# Minibinder designs against a bacterial IS110 family transposase

The target was an IS110 family transposase from bacteria.

Target sequence: MPMLAEQVDAVIGCDTHRDSHALEMTAPNGVPISQLEIRNDQHGFAEAVSWIAEHAPGPRFVVGLEGTRSYGVGLTRVLLAAGLMVVEVERPRRPARRRGKT

Starting binder sequence: GEELEELVASLFPEAREELIEFVDGKSREVRRRAFKLYIRAFMAAAKAAERGESEEEIRRLAEEAFRRILEEFSRQ

The two are predicted to dock like this:
Amino acid sequence: MPMLAEQVDAVIGCDTHRDSHALEMTAPNGVPISQLEIRNDQHGFAEAVSWIAEHAPGPRFVVGLEGTRSYGVGLTRVLLAAGLMVVEVERPRRPARRRGKT
Amino acid sequence: GEELEELVASLFPEAREELIEFVDGKSREVRRRAFKLYIRAFMAAAKAAERGESEEEIRRLAEEAFRRILEEFSRQ
Repeated sequence: MPMLAEQVDAVIGCDTHRDSHALEMTAPNGVPISQLEIRNDQHGFAEAVSWIAEHAPGPRFVVGLEGTRSYGVGLTRVLLAAGLMVVEVERPRRPARRRGKT
Repeated sequence: GEELEELVASLFPEAREELIEFVDGKSREVRRRAFKLYIRAFMAAAKAAERGESEEEIRRLAEEAFRRILEEFSRQ
């Protein structure tokens, strides 16, 4: 079963912020395909989907997205609705966590 | 609203899995073209849902688009 990253058509990374998101599409061999900055609103989400349609080399890819439940929640919902695979990416943090918070 | 968004979200994930299996092993050009048509179908359905069009219309848009994709690439 070929489940290697090299079996994908592209990888999309998304750096999310309160008012905007930065997307980068990269071929499996690491070559950049395209970049896009969008607003964090429905206009921006439509731009992202259109951009994917225009530039994606094929249907097998994953979107690595920060803050799928915070700043990136709106974009995440649209991408999942399109049937795209979204993987939540957490910024690296120190191993120490607060366990007592509720 | 959310009901129509849920409808779109129910139609396209299954279709994407079918698309991937269908184009598996085909040329890069076929995979690219099929995926572009798939995304355009999603955009049309999402716009219809955003405008509050009926559930029946949204299903029809999606079904017609997927049928066309399968027909276009069945010859490959």

Nothing was measured in a lab, so every structure and outcome here is a computed prediction.

## The target's P59 loop and A53 helix

Design 1 made the edit I20→W in the binder's first helix, and the predicted outcome was a large loss against the starting binder, its parent. I20 had rested against P59 in a target loop, whereas the tryptophan version could not be placed on the target with confidence. The broad indole ring may have been too bulky for that spot.

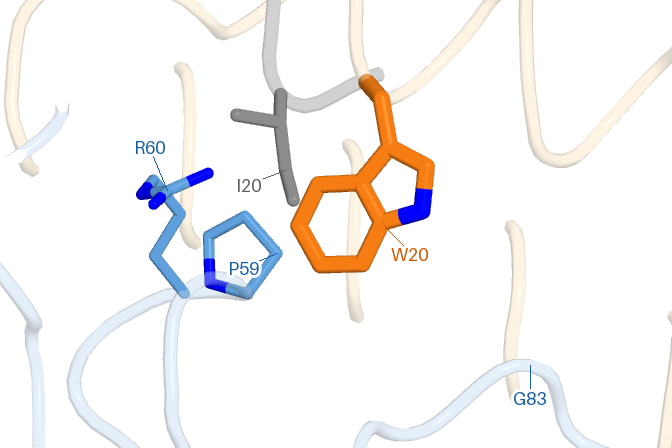
Binder edit I20→W near the target's P59, R60 and G83, with the old side chain in gray, the new one in orange and target residues in blue. Only one of the repeated predictions is pictured each time, with dashes for its possible hydrogen bonds; only those that persist from model to model count as bonds in the text.

Design 2 combined F12→Y, R28→M and R31→Y, which left the binder far less sticky in the prediction. In the parent, F12 had touched the target's A82, R28 had grazed its P57, and R31 had formed a salt bridge with its D9. No reliable complex emerged, and the loss could not be assigned to any one edit.

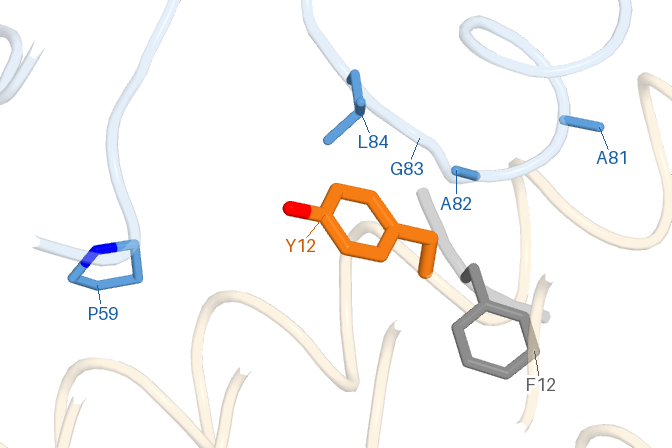
Binder edit F12→Y with the target's P59 and A81 through L84.

Design 3 introduced R40→Y into the binder's second helix and produced a large predicted gain. The arginine had made no lasting contact with the target. The tyrosine lay against the target's A53 and hydrogen-bonded to its E54. A ring that covers a small nonpolar side chain while offering a hydroxyl to the neighboring acid probably suited this mixed surface. This design became the parent.

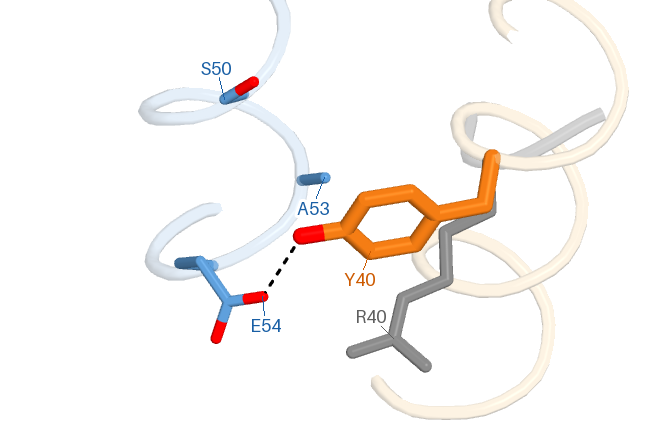
Binder edit R40→Y beside the target's S50, A53 and E54.

## Contacts with the target's D9, P59 and A81

Design 4 swapped in R31→H, and the binder came out weaker in the model. The salt bridge to the target's D9 gave way to glancing contacts with D9 and the loop from P57 to R60. Binder I20 picked up the target's R60, but binder R16 lost its hydrogen bond to the F61 backbone and binder V23 lost its contact with P59. Histidine, shorter and mostly uncharged, was probably a poor substitute for arginine opposite an aspartate.

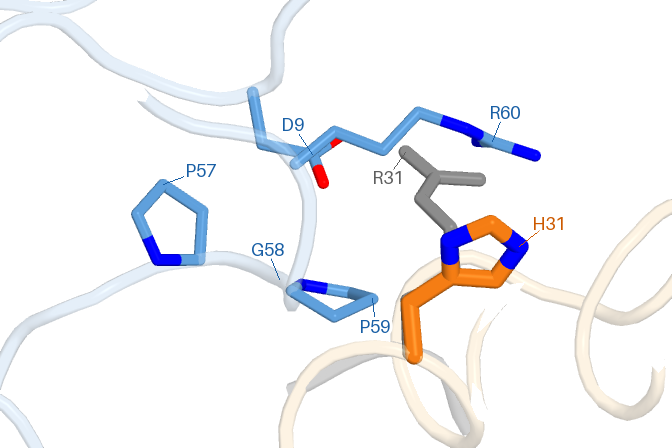
Binder edit R31→H with the target's D9 and P57 through R60.

Design 5 carried V23→T in the first helix, which gave looser predicted binding than the parent. Valine had sat against the target's P59, while threonine only brushed it, and binder F12 also lost contact with the target's A82. The two side chains are similar in shape, so trading a methyl for a hydroxyl likely made a poorer partner for the nonpolar proline ring.

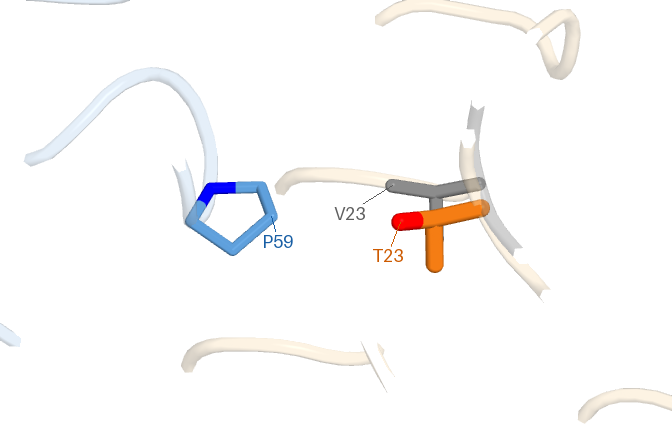
Binder edit V23→T next to the target's P59.

In design 6, A9→L was predicted to make the binder stick much less tightly. The binder's A9, in its first helix, had met the target's A81, and with leucine the model found no convincing arrangement. Two facing alanines let helices approach closely, so the larger side chain may have held them apart.

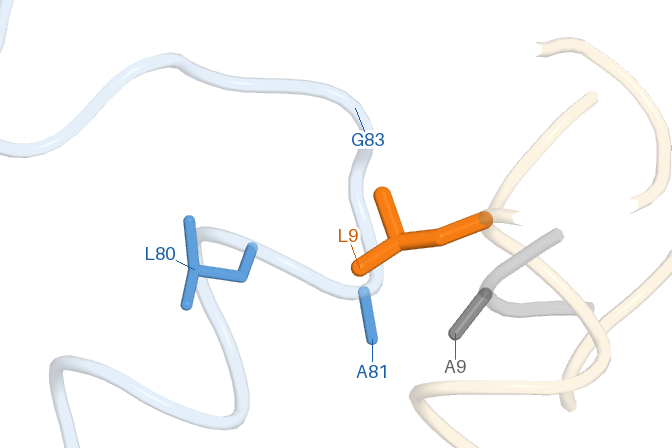
Binder edit A9→L facing the target's L80, A81 and G83.

Design 7 tested R31→Y alone, and the computed outcome was a large loss. Tyrosine could not supply the charge that had paired with the target's D9, and the binder's position became uncertain. Together with the histidine result, this suggested a need for a long, positive side chain here. The same edit might have been enough to account for design 2, although that design had a different parent.

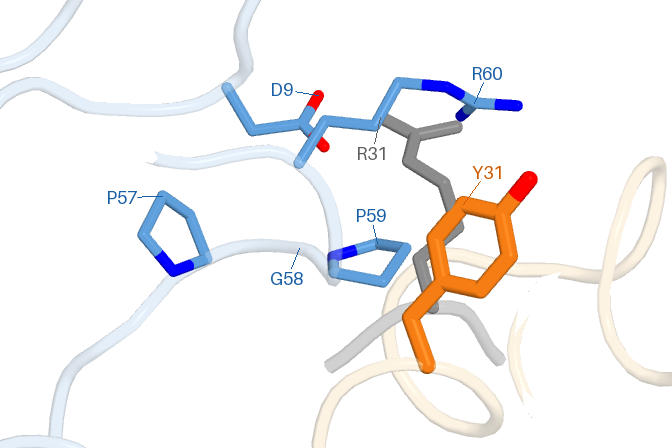
Binder edit R31→Y near the target's D9 and the loop from P57 to R60.

## The target's surface from I52 to F61

Design 8 made the edit R16→T, rendering the binder much less sticky in the model. From the first helix, R16 had hydrogen-bonded to the backbone of the target's P59 and F61 and leaned on its L84. No trustworthy pose was found with threonine, whose short side chain probably could not reach across and fill that space.

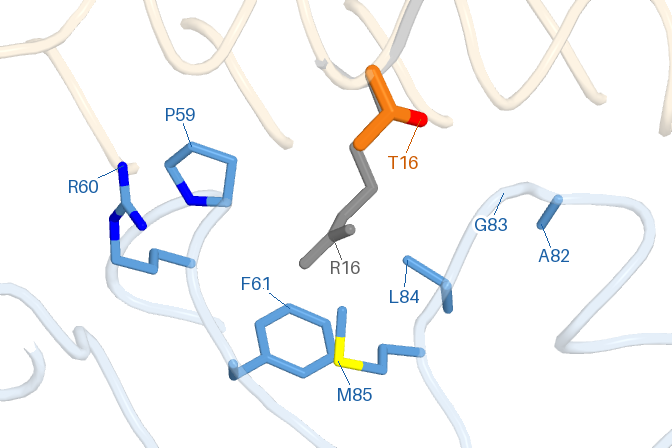
Binder edit R16→T, laid onto the earlier design's pose, with the target's P59 through F61 and A82 through M85.

Design 9 introduced F35→W into the second helix and produced a large loss in predicted binding. F35 had nestled among the target's I52, A56, G58, P59, F61 and L84, a largely nonpolar hollow. The tryptophan version had no dependable placement, which suggested that the hollow lacked room for a second, fused ring.

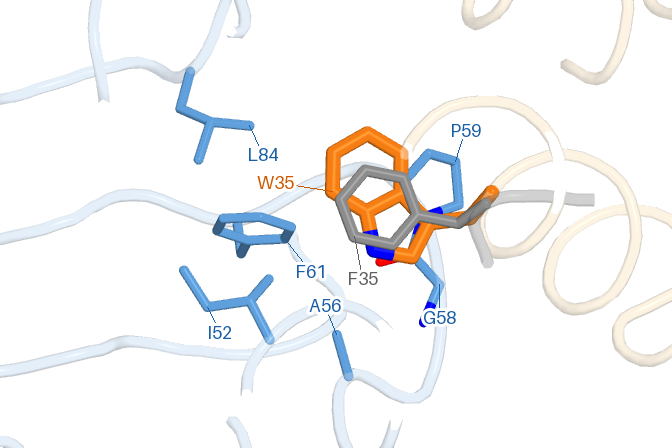
Binder edit F35→W among the target's I52, A56, G58, P59, F61 and L84.

With K36→E swapped in, design 10 ended up a much weaker binder in the prediction. This second-helix position kept its contact with the target's A53, but its salt bridge to E54 disappeared, as did the hydrogen bond from binder Y40 to E54. Placing one glutamate opposite another likely turned attraction into repulsion and disturbed the tyrosine's interaction too.

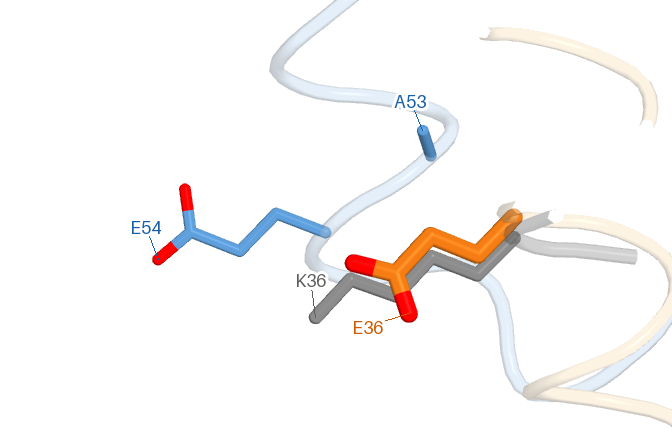
Binder edit K36→E opposite the target's A53 and E54.

Design 11 combined R28→K, R31→N and F35→L, giving far looser modelled binding than the parent. The original residues had supplied, respectively, a light touch on the target's P57, the salt bridge to its D9 and the ring in its hollow. The new complex was too uncertain to interpret. Losing the charge at 31 or underfilling the hollow were both plausible causes, but their effects could not be separated.

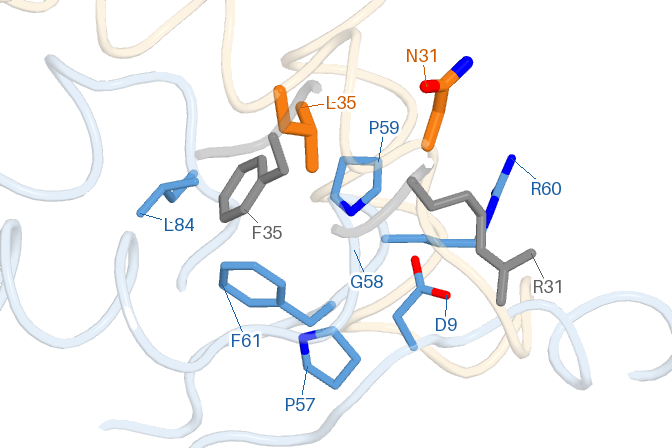
Binder edits F35→L and R31→N, laid onto the earlier design's pose, with the target's D9, P57 through F61, and L84.

## Around the target's A81 to L84

In design 12, F12→S was predicted to make the binder hold on much less tightly. F12, in the first helix, had touched the target's A82, and the serine version yielded no reliable complex. That contact alone hardly explained so large a loss. The ring may also have supported the binder's own fold.

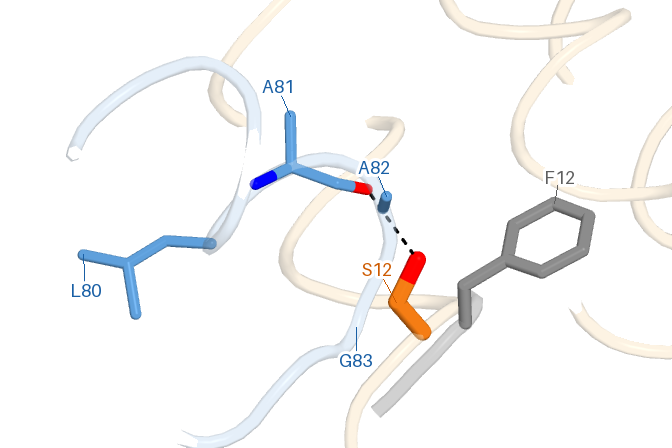
Binder edit F12→S near the target's L80 through G83.

Design 13 carried R16→F, and its predicted outcome was a large gain. Phenylalanine gave up arginine's backbone hydrogen bonds and settled against the target's P59, G83 and L84. Binder P13 gained contact with the target's A81 and binder I20 with its R60, while binder F12 came away from A82.

The hydrogen bonds were therefore dispensable in the model. Read alongside the threonine result, this suggested that position 16 needed enough bulk to cover the patch, and that a flat nonpolar ring did so better than a flexible, charged chain. This design became the parent, carrying F16 and Y40.

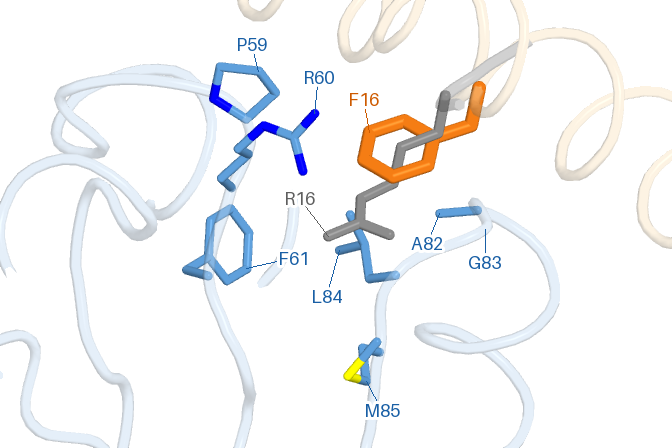
Binder edit R16→F with the target's P59 through F61 and A82 through M85.

Design 14 brought together E5→P, F16→N and F42→K, which left the binder far less sticky by prediction. In the parent, E5 had skimmed the target's R77, F16 had covered the P59 and L84 patch, and F42, in the second helix, had lain against the target's V49, V78, A81 and A82. No credible pose remained. Proline can disrupt a helix, and asparagine and lysine are poor matches for nonpolar surfaces, so any of the edits could have contributed.

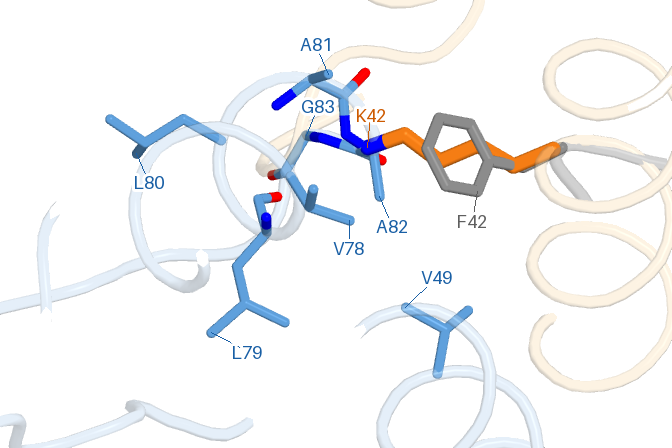
Binder edit F42→K, laid onto the earlier design's pose, with the target's V49 and V78 through G83.

Design 15 introduced A9→F, F16→L and F42→D, producing a large computed loss, and the binder could not be positioned with confidence. The edits put bulk opposite the target's A81, removed the ring over its P59 and L84, and set a charge at the nonpolar site by its V49 and V78. Crowding at binder position 9 would fit design 6, but no single edit could be blamed.

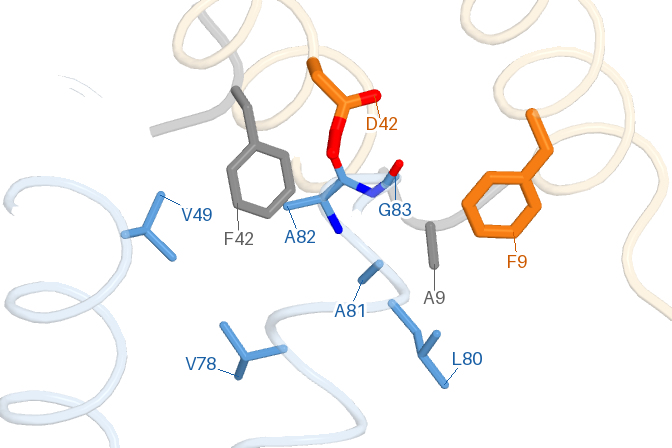
Binder edits F42→D and A9→F near the target's V49, V78 and L80 through G83.

## Along the target's helices and the loop between them

Design 16 swapped in I39→L and was predicted to bind about as well as the parent. From the second helix, isoleucine had touched the target's V49 and A53, whereas leucine touched I52 and A53. With the same size and nonpolar character, it apparently traded one contact for a comparable one. The parent was kept.

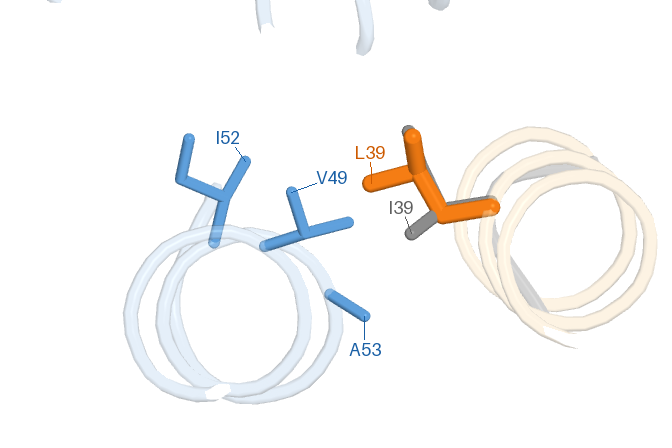
Binder edit I39→L against the target's V49, I52 and A53.

Design 17 combined A9→M, R31→F and F35→T, resulting in much looser predicted binding. The parent's close approach to the target's A81, salt bridge to its D9 and ring in the hollow by its F61 were all altered at once, and no convincing complex formed in the model. Each position had already proved sensitive to a single edit, but their shares in this loss were unknown.

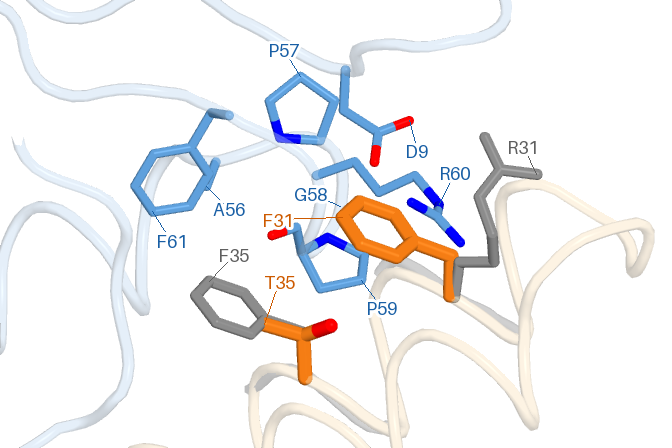
Binder edits F35→T and R31→F, laid onto the earlier design's pose, with the target's D9 and A56 through F61.

In design 18, P13→Q, I39→L and M43→L together made the binder stick more tightly in the prediction. In the first helix, P13 had touched the target's A81 and G83, while Q13 instead hydrogen-bonded to the backbone of its L80. In the second helix, L39 kept the target's V49 and A53 and added I52, and L43 kept V49 and S50 and added A46.

Glutamine's amide can bond to exposed backbone in a way proline cannot, and the two leucines may have covered the target helix more fully. Since I39→L alone had made no clear difference, the gain probably involved the other edits or the combination. All three were carried into the new parent.

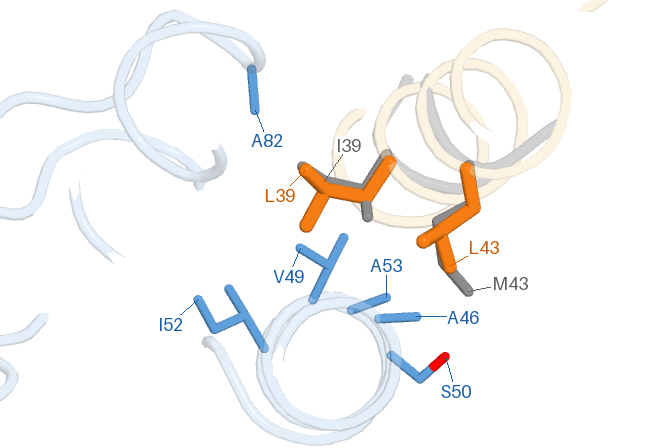
Binder edits M43→L and I39→L with the target's A46, V49, S50, I52, A53 and A82.

Design 19 made the edit E5→Y near the start of the first helix, and the predicted outcome was a wash. Glutamate had only grazed the target's R77. Tyrosine lay against R77 and A81, and binder E2 formed a salt bridge with R77. These added contacts brought no clear benefit, for reasons the structure did not reveal, and the edit was not kept.

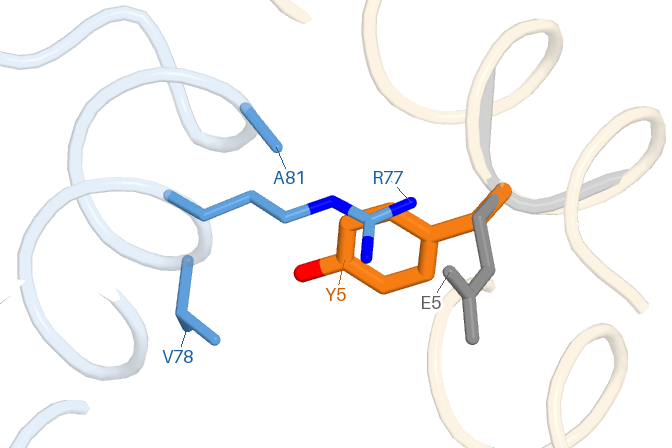
Binder edit E5→Y beside the target's R77, V78 and A81.

## The whole interface

Design 18 was the best overall, carrying P13→Q, R16→F, I39→L, R40→Y and M43→L. Its modelled interface was confident, and its predicted binding was far better than that of the starting binder.

Final binder sequence: GEELEELVASLFQEAFEELIEFVDGKSREVRRRAFKLYLYAFLAAAKAAERGESEEEIRRLAEEAFRRILEEFSRQ

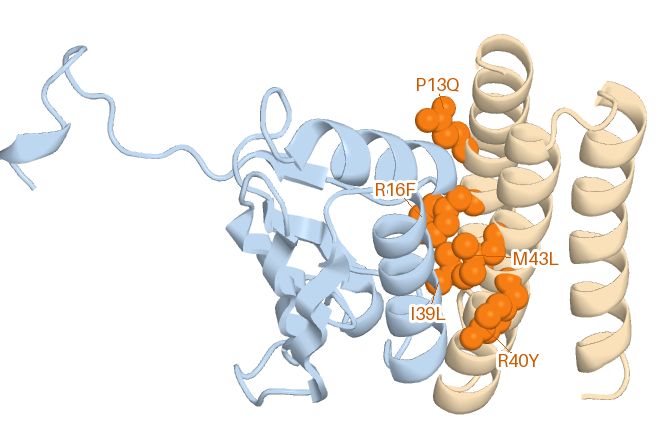
The whole final complex, with the target in pale blue, the binder in pale orange and the side chains that differ from the start as orange spheres.

The predictions favored a nonpolar center built around three binder phenylalanines. F16 covered the target's P59, G83 and L84, F35 filled the hollow lined by I52, F61 and L84, and F42 lay against V49, V78, A81 and A82. The case for F42 was less direct, since it was edited only in combinations. Around them, the model preferred a small residue at binder position 9, phenylalanine at 12 and modest nonpolar side chains at 20 and 23. Either leucine or isoleucine served at 39, while L43 and Q13 were supported only as part of a group.

Around that center, the predictions favored polar groups matched to the target's charges: binder R31 opposite D9, and binder K36 and Y40 at E54. The best design also paired binder D24 with the target's R60 and bonded binder Y38 to its A82 backbone, though neither position was edited.

The predictions argued against extra bulk at binder positions 9, 20 and 35, small polar side chains at 12, 16 and 23, losing the positive charge at 31, and placing an acid at 36 opposite the target's E54.